The target was the Asp23/Gls24 family envelope stress response protein from Corynebacterium.

Target sequence: MRDDLLDREQAEQLAREICDLDGVAGLYGGQFGEVAMLFPGERVRGLHASTPRDDSEAPHLEVFVIVDGDLQPNLEELASTIRDTAARYTDAPVDVTVSDVE

Starting minibinder sequence: DLYVTIEFIKKALKEAKKLVKEVGNSHYKYILKQLINAFKSYLKALKKLKDDDDDDEEEERVMQEAASYIEIFMRTYRKIRRLLAQ

In silico complex, binder last:
Amino acid sequence: MRDDLLDREQAEQLAREICDLDGVAGLYGGQFGEVAMLFPGERVRGLHASTPRDDSEAPHLEVFVIVDGDLQPNLEELASTIRDTAARYTDAPVDVTVSDVE
Amino acid sequence: DLYVTIEFIKKALKEAKKLVKEVGNSHYKYILKQLINAFKSYLKALKKLKDDDDDDEEEERVMQEAASYIEIFMRTYRKIRRLLAQ
Repeated sequence: MRDDLLDREQAEQLAREICDLDGVAGLYGGQFGEVAMLFPGERVRGLHASTPRDDSEAPHLEVFVIVDGDLQPNLEELASTIRDTAARYTDAPVDVTVSDVE
Repeated sequence: DLYVTIEFIKKALKEAKKLVKEVGNSHYKYILKQLINAFKSYLKALKKLKDDDDDDEEEERVMQEAASYIEIFMRTYRKIRRLLAQ
């Protein structure tokens, strides 16, 4: 985890905003909860800081989303909306992965 | 492996296009249409990365995203086959 992507309050608010988007069923925290940003005494599931291959490369903010297929959202548009939402909180590159469509 | 992934996406795309015409359920038809669009987009991106061999992080990112759609396709395919077999 990189400590310069989001602070705890930003991560919690971003996760709530993403979950409030039409077509989002939730964020995917991994089979064992391993997909999370970690803070003292707390974690925010579904957000993750990438681990760069070397110190000269900046981490990406990774977002793992579960889509509500009953709402039939356009996935490219939803991914773009998620990236734009995250861009209000960080200047880091944002990668959006659709983990499932329910 | 980039080449293996490209070949798998080509096959998955062909199967998805065939299956979307056969499935009547609007939920699965929607999912298949989204997968078709995603596979077309990622196939183009992966072919370009195949020709540019010095962008390892972008390749890994695109491969991860494509792999997630492949997993969704495999789960959707199995669900549709179970419905058709009932």

All structures and binding outcomes here are predictions, and none was tested by experiment.

In the first round, Tyr30Trp and Tyr42Arg, both in the binder's second helix, ranked lower than the starting design, which remained the baseline. Tyr30 had rested against target Gly69, Gln72 and Pro73 and hydrogen-bonded to the Pro73 backbone, while Tyr42 had no stable partner. The variant could not be placed reliably on the target, so a poor fit of the larger ring was only a possibility.

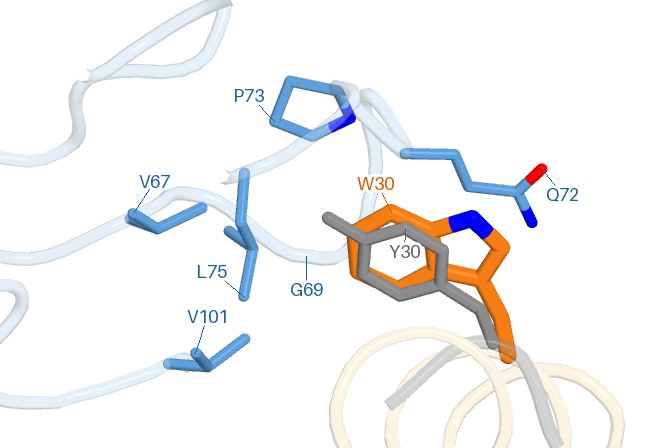
Tyr30Trp, with the old side chain in gray, the new one in orange, and target residues including Gly69, Gln72 and Pro73 in blue. Each close-up shows one of several predicted models, with close polar atoms joined by dashes; the text follows the consensus of the predictions, so the two can differ.

Round two paired Tyr30Trp with Ser68Gly and was disfavored by the calculation. Ser68, in the third helix, had hydrogen-bonded to the backbone of target Val98. Glycine lacks a hydroxyl and tends to loosen helices, but no dependable complex emerged, and either replacement could have been responsible.

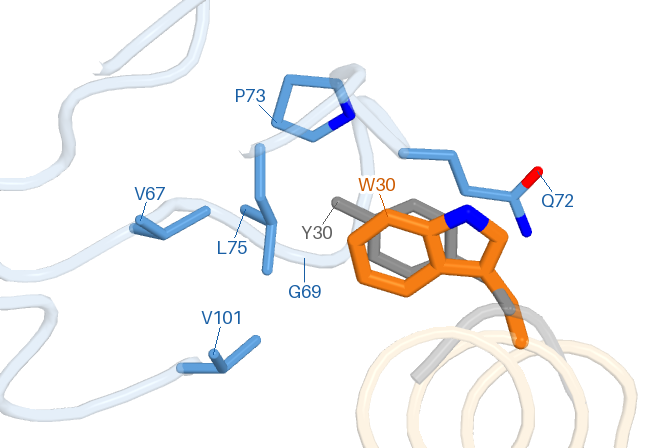
Tyr30Trp beside target Gly69, Gln72 and Pro73.

Ile31Thr and Glu60Gln, in round three, ranked far lower. Ile31, in the second helix, had touched target Val101, and Glu60, in the third, had formed a salt bridge with target Arg53. The pair reduced hydrophobic surface at one site and removed charge at the other, and the binding mode became uncertain.

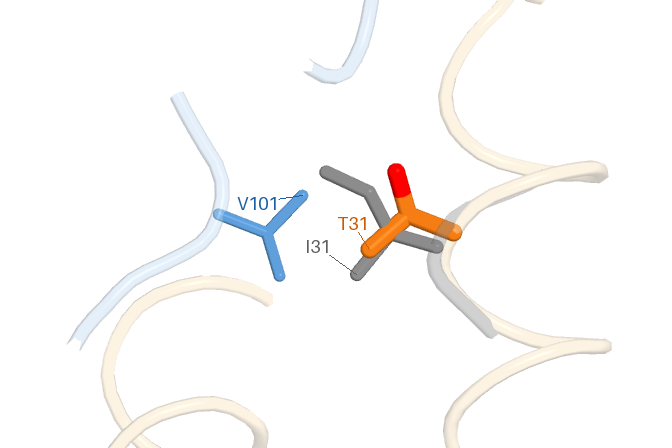
Ile31Thr near target Val101, with the variant superimposed on the earlier pose.

Round four combined Tyr42Arg with Glu60Arg and was expected to enhance affinity. Neither arginine found a steady partner, and the salt bridge to target Arg53 disappeared, so the contacts did not explain the gain. Both replacements entered the baseline. Because Arg42 was accommodated here, Trp30 became the likelier cause of the first round's decline.

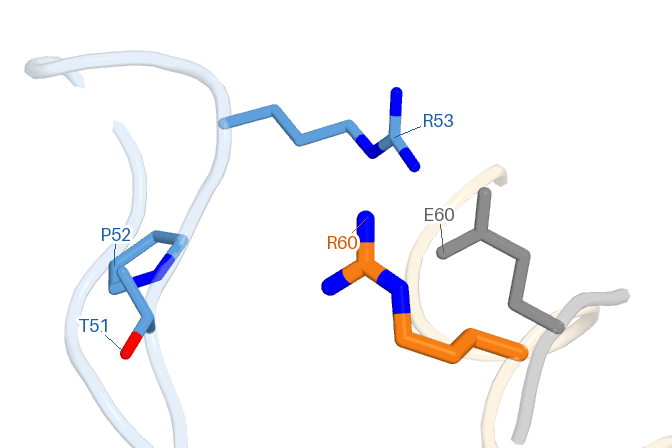
Glu60Arg with target Thr51, Pro52 and Arg53.

Ile31Leu and Glu65Arg, in round five, were computed to be strongly unfavorable. Leu31 still reached target Val101, but Arg65, in the third helix, gave up glutamate's glancing contact with target Val96 and Thr97. The binder shifted, separating its Gln64 from target Phe64, its Ile72 from target Val101, and its Arg75 from the target Ser99 backbone. These indirect losses plausibly contributed to the penalty.

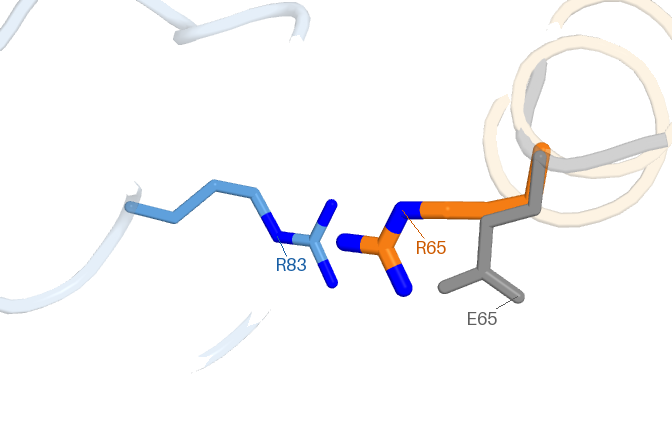
Glu65Arg near target Arg83, with the old binder superimposed on the new pose.

In round six, Gln34Lys and Gln64Arg were expected to reduce affinity greatly. Gln34, in the second helix, had lain against target Leu75 and hydrogen-bonded to its backbone. Gln64, in the third, had touched target Phe64 and bonded to Thr97. Longer, charged side chains may have suited one or both sites poorly, although no reliable arrangement was available to show how.

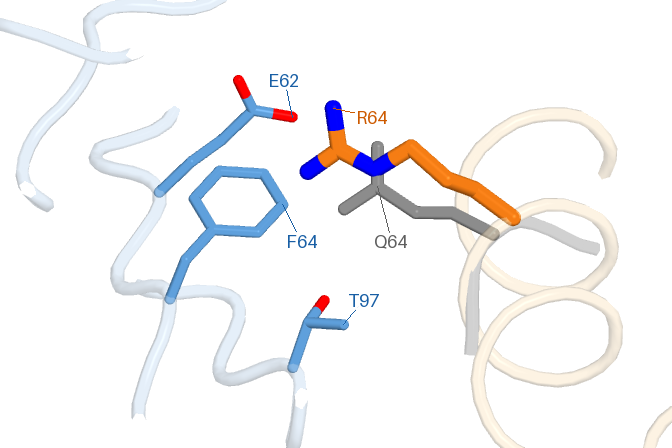
Gln64Arg overlaid on the earlier pose, with target Glu62, Phe64 and Thr97.

Round seven introduced Ile31Tyr and Arg75Asn, which ranked far below the baseline. Arg75, in the third helix, had formed a salt bridge with target Asp100 as well as its bond to the Ser99 backbone. Asparagine offers neither that charge nor that reach, and tyrosine might have crowded the contact with target Val101. The variant's placement was unresolved.

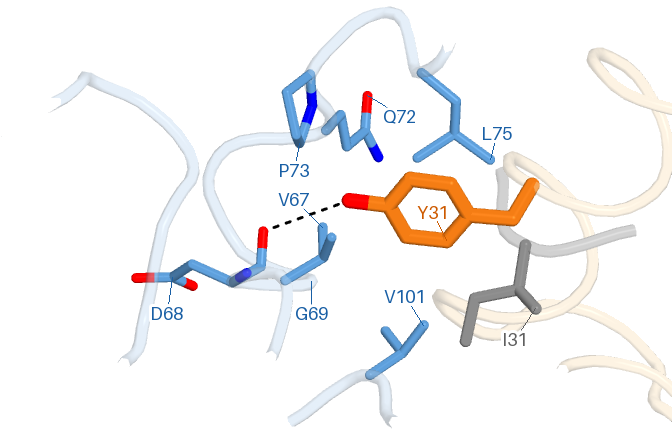
Ile31Tyr among target residues including Val67, Leu75 and Val101.

His27Asn and Arg61His, in round eight, were heavily disfavored by the calculation. His27, in the second helix, had touched target Gly69 and hydrogen-bonded to Asp70, while Arg61, in the third, had leaned on target Asp95. The shorter side chains may have failed to span those gaps, though the modelled complex was too uncertain to tell.

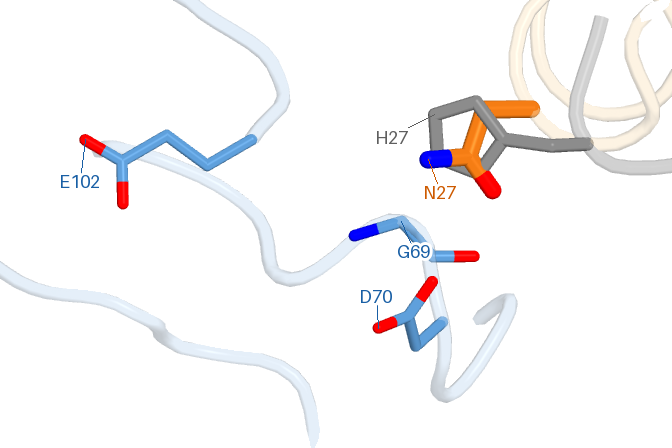
His27Asn with target Gly69, Asp70 and Glu102.

For round nine, Gln34Asn and Ile72Gln, a large reduction in affinity was expected. Ile72, in the third helix, had covered the target stretch from Val98 to Val101. A polar amide would probably match those valines poorly, and a shorter residue 34 might miss the target Leu75 backbone. No convincing docking was found.

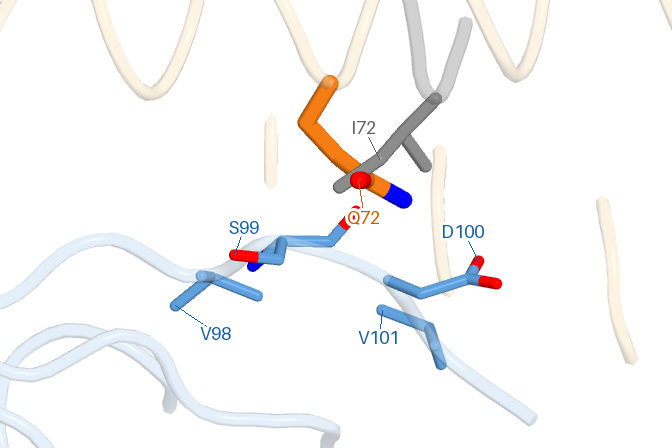
Ile72Gln beside target Val98, Ser99, Asp100 and Val101.

Round ten, Glu57Ser with Arg60Tyr, ranked about level with the baseline and was not carried forward. Binder Glu57, in the third helix, had sat near the target's own Glu57, and serine exchanged that like-charge pairing for a hydrogen bond. Position 60 still had no lasting contact. The tidier local chemistry brought no evident net benefit.

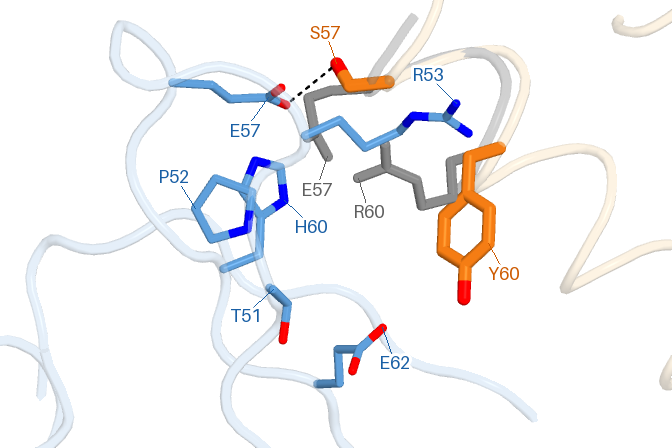
Glu57Ser and Arg60Tyr with target Pro52, Arg53 and Glu57.

Ile31Gly and Glu65Asp were computed to be highly unfavorable in round eleven. Glycine removed the side chain that had met target Val101, whereas aspartate shortened one that had only grazed target Val96 and Thr97. Lost hydrophobic packing seemed the likelier cause, but the variant had no well-defined position on the target.

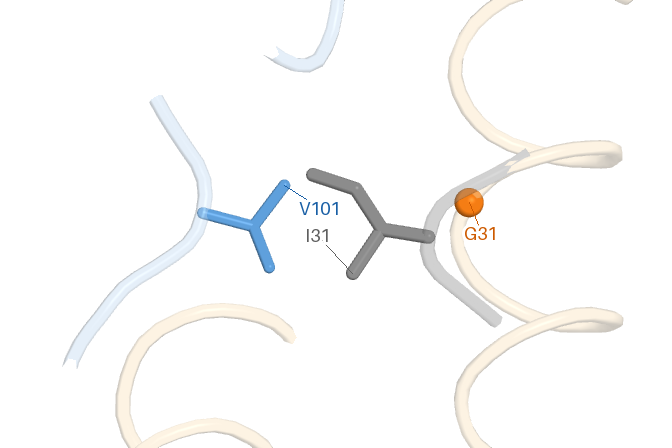
Ile31Gly and target Val101, with the variant placed in the earlier pose.

In round twelve, Tyr30Leu and Ile31Glu ranked much lower. The pair removed the ring and hydroxyl that had engaged target Pro73 and put a carboxylate at the position facing target Val101. Burying a charge against valine is generally costly, which could help explain why no trustworthy complex was predicted.

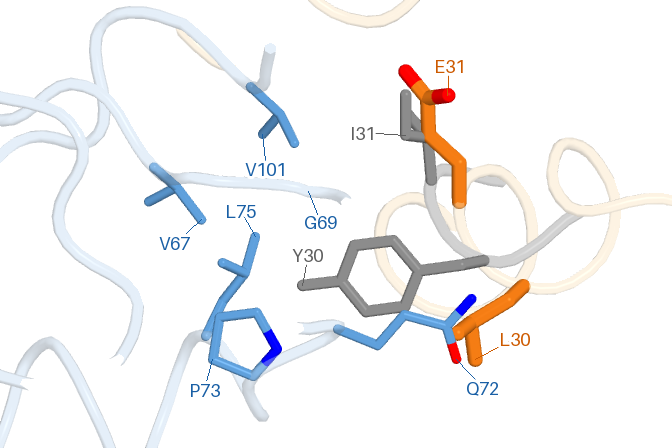
Tyr30Leu and Ile31Glu overlaid on the earlier pose, near target Gln72, Pro73 and Val101.

Round thirteen brought Glu65Lys and Ile72Met, and the calculation strongly disfavored them. Methionine is hydrophobic, but its flexible, unbranched chain may not have reproduced isoleucine's fit along target Val98 to Val101. The charge reversal near target Val96 and Thr97 was also suspect, given round five. The new contacts could not be established.

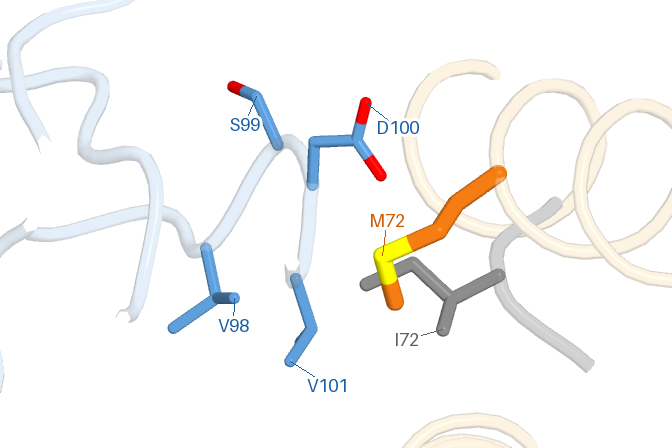
Ile72Met alongside the target segment from Val98 to Val101.

Gln64Leu and Tyr69His, in round fourteen, were expected to reduce affinity sharply. Leucine could not supply glutamine's hydrogen bond to target Thr97, and histidine offered less hydrophobic surface where Tyr69, in the third helix, had met target Val98. Either loss could have mattered, and the bound geometry remained in doubt.

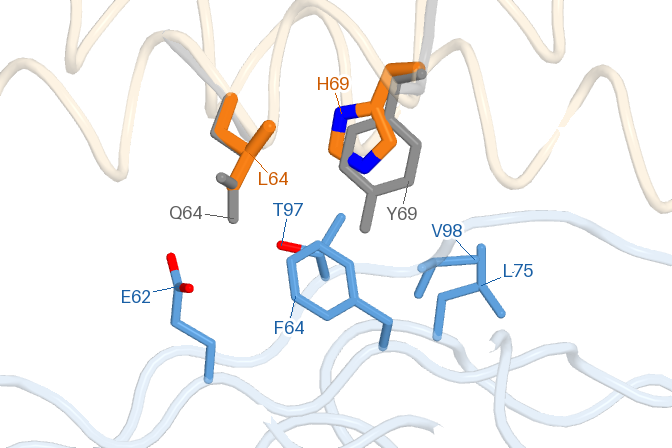
Gln64Leu and Tyr69His superimposed on the earlier pose, with target Phe64, Thr97 and Val98.

Round fifteen joined Tyr30Trp to Gln34Glu and ranked far lower. Trp30 kept tyrosine's packing partners, added target Val101, and moved its hydrogen bond from the backbone of target Pro73 to that of Gln72. Glu34 retained the contacts with target Leu75, but binder His27 lost its bond to target Asp70. That loss, or the cost of placing a charge against leucine, may have outweighed the added packing.

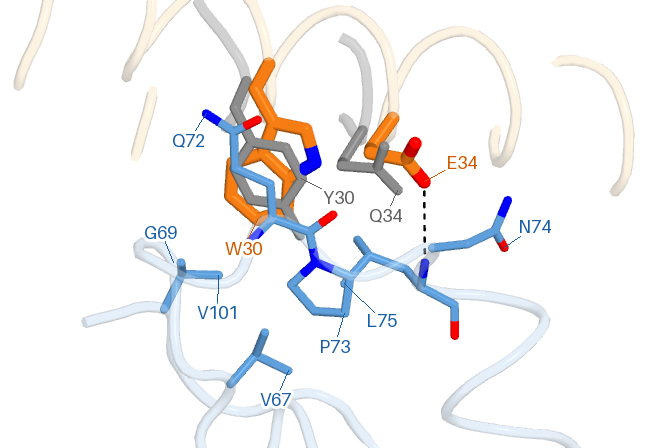
Tyr30Trp and Gln34Glu with target Gln72, Pro73, Leu75 and Val101.

Asp1Ser and Glu65Asp, in round sixteen, were computed to be favorable, and both joined the baseline. Residue 1, in the terminal loop, had no steady contact before or after, and residue 65 still only brushed target Val96 and Thr97. Elsewhere, binder Ser26 gained a hydrogen bond to target Gln72, and binder Glu57 one to the target Arg53 backbone, while binder Gln64 lost its hold on target Phe64 and Thr97. This exchange did not clearly explain the gain, but tolerance of Asp65 pointed to Gly31 as the liability in round eleven.

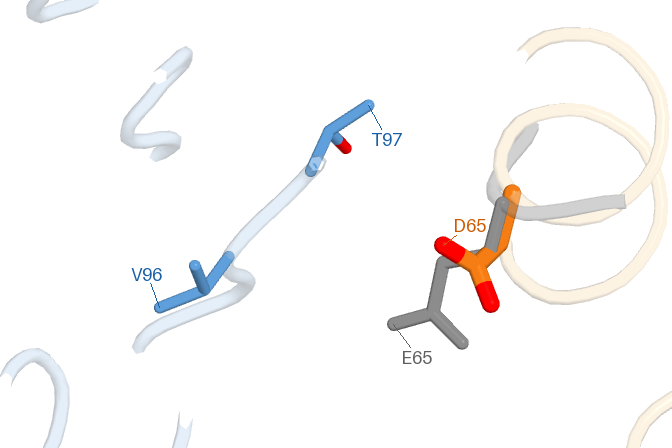
Glu65Asp beside target Val96 and Thr97.

In round seventeen, Tyr30Trp and Glu57Lys were strongly disfavored by the calculation. Binder Glu57 had been touching target Pro52 and Glu57 and bonding to the Arg53 backbone, while Tyr30 had held its site at target Pro73. Although lysine might have complemented the target glutamate, no credible binding mode emerged. Tryptophan at position 30 had now fared poorly with four different companions, suggesting that it was itself a liability.

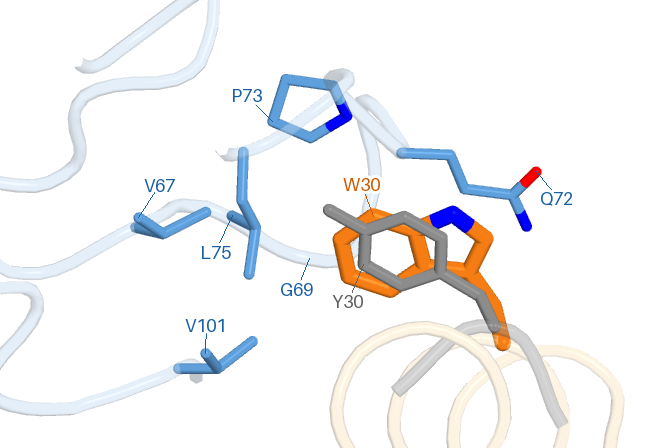
Tyr30Trp near target Gly69, Gln72, Pro73 and Val101.

Round eighteen, Gln34Leu with Gln64Lys, ranked higher and became the baseline. Leu34 traded the hydrogen bond to target Leu75 for broader packing against Gln72, Pro73, Leu75 and Val101, a largely nonpolar patch. Where Gln64 had only skimmed target Glu62, Phe64 and Thr97, Lys64 hydrogen-bonded to Thr97 and the Val96 backbone. The binder also shifted, bringing its His27 and Ile31 against target Glu102 and its Tyr30 backbone into a bond with target Gln72. His27 and Tyr30 left target Gly69, and the Ser26 bond was lost. Either replacement, or both, could have supplied the predicted gain.

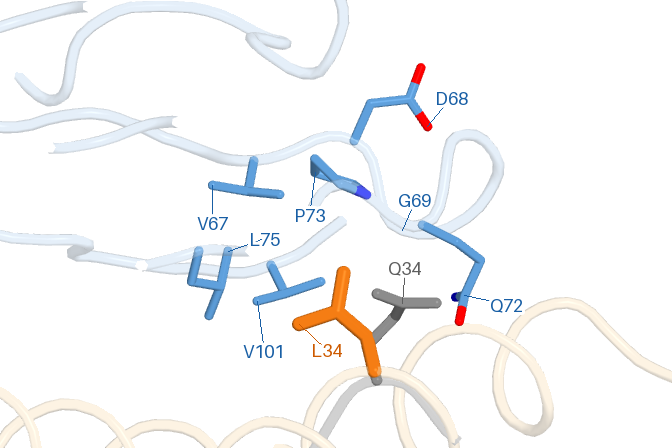
Gln34Leu with target Gln72, Pro73, Leu75 and Val101, the old binder overlaid on the new pose.

Arg42Tyr and Ile72Leu, in round nineteen, were expected to reduce affinity greatly. In the baseline, Arg42 had come to lie against target Glu76 in a salt bridge, whereas tyrosine made no persistent contact. Leu72 only grazed target Val98 to Asp100 and no longer met Val101, and the binder sat differently. Both the lost charge pair and the altered branching were plausible causes.

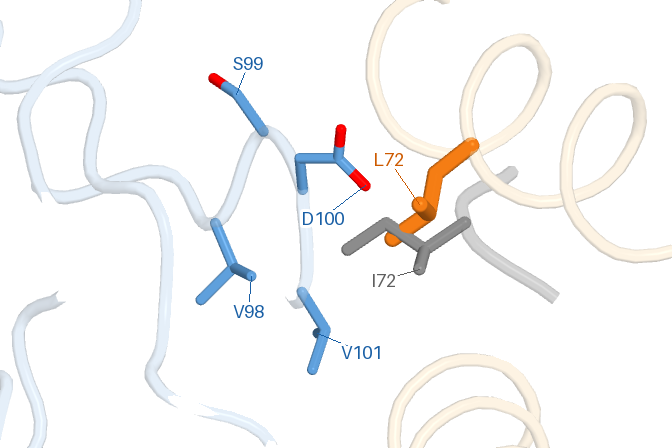
Ile72Leu with target Val98, Ser99, Asp100 and Val101.

The best design was therefore that of round eighteen, which ranked far higher than the start and carried Asp1Ser, Gln34Leu, Tyr42Arg, Glu60Arg, Gln64Lys and Glu65Asp. Its interface was predicted with confidence.

Final sequence: SLYVTIEFIKKALKEAKKLVKEVGNSHYKYILKLLINAFKSRLKALKKLKDDDDDDEEERRVMKDAASYIEIFMRTYRKIRRLLAQ

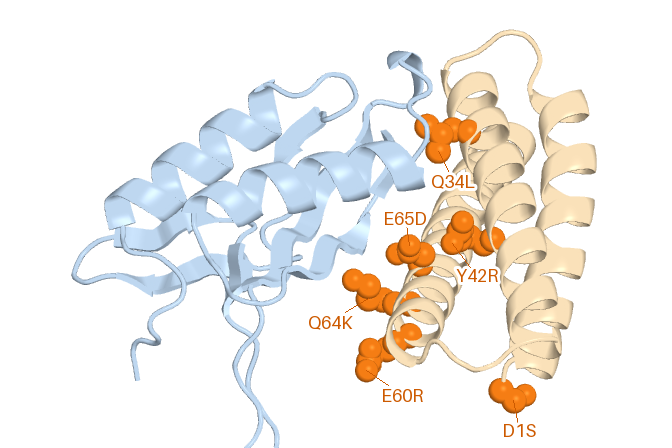
The final complex, with the target in pale blue, the binder in pale orange, and side chains that differ from the start as orange spheres.

For this target, the predictions favored two helices presenting closely fitted hydrophobic side chains to target Leu75, Val98 and Val101. The binder's Ile31, Leu34, Tyr69 and Ile72 formed that core. Around it, they favored hydrogen-bonding and basic residues: binder His27 at target Asp70 and Glu102, Ser41, Arg42 and the Tyr69 hydroxyl at target Glu76, Lys64 at target Val96 and Thr97, and Arg75 at target Ser99 and Asp100. Charge matching was imperfect, since binder Arg61 remained near target Arg83 and binder Asp65 near target Glu76.

The calculation disfavored every variant that replaced Tyr30, Ile31 or Ile72, even conservatively, along with those placing a charge or asparagine at position 34 or a positive charge at position 65. Because replacements always came in pairs, these individual preferences remained inferences. Taken together, the predictions favored preserving the shape of the hydrophobic core as well as its nonpolar character, and placing positive charge selectively, where it could reach a target carboxylate or backbone carbonyl.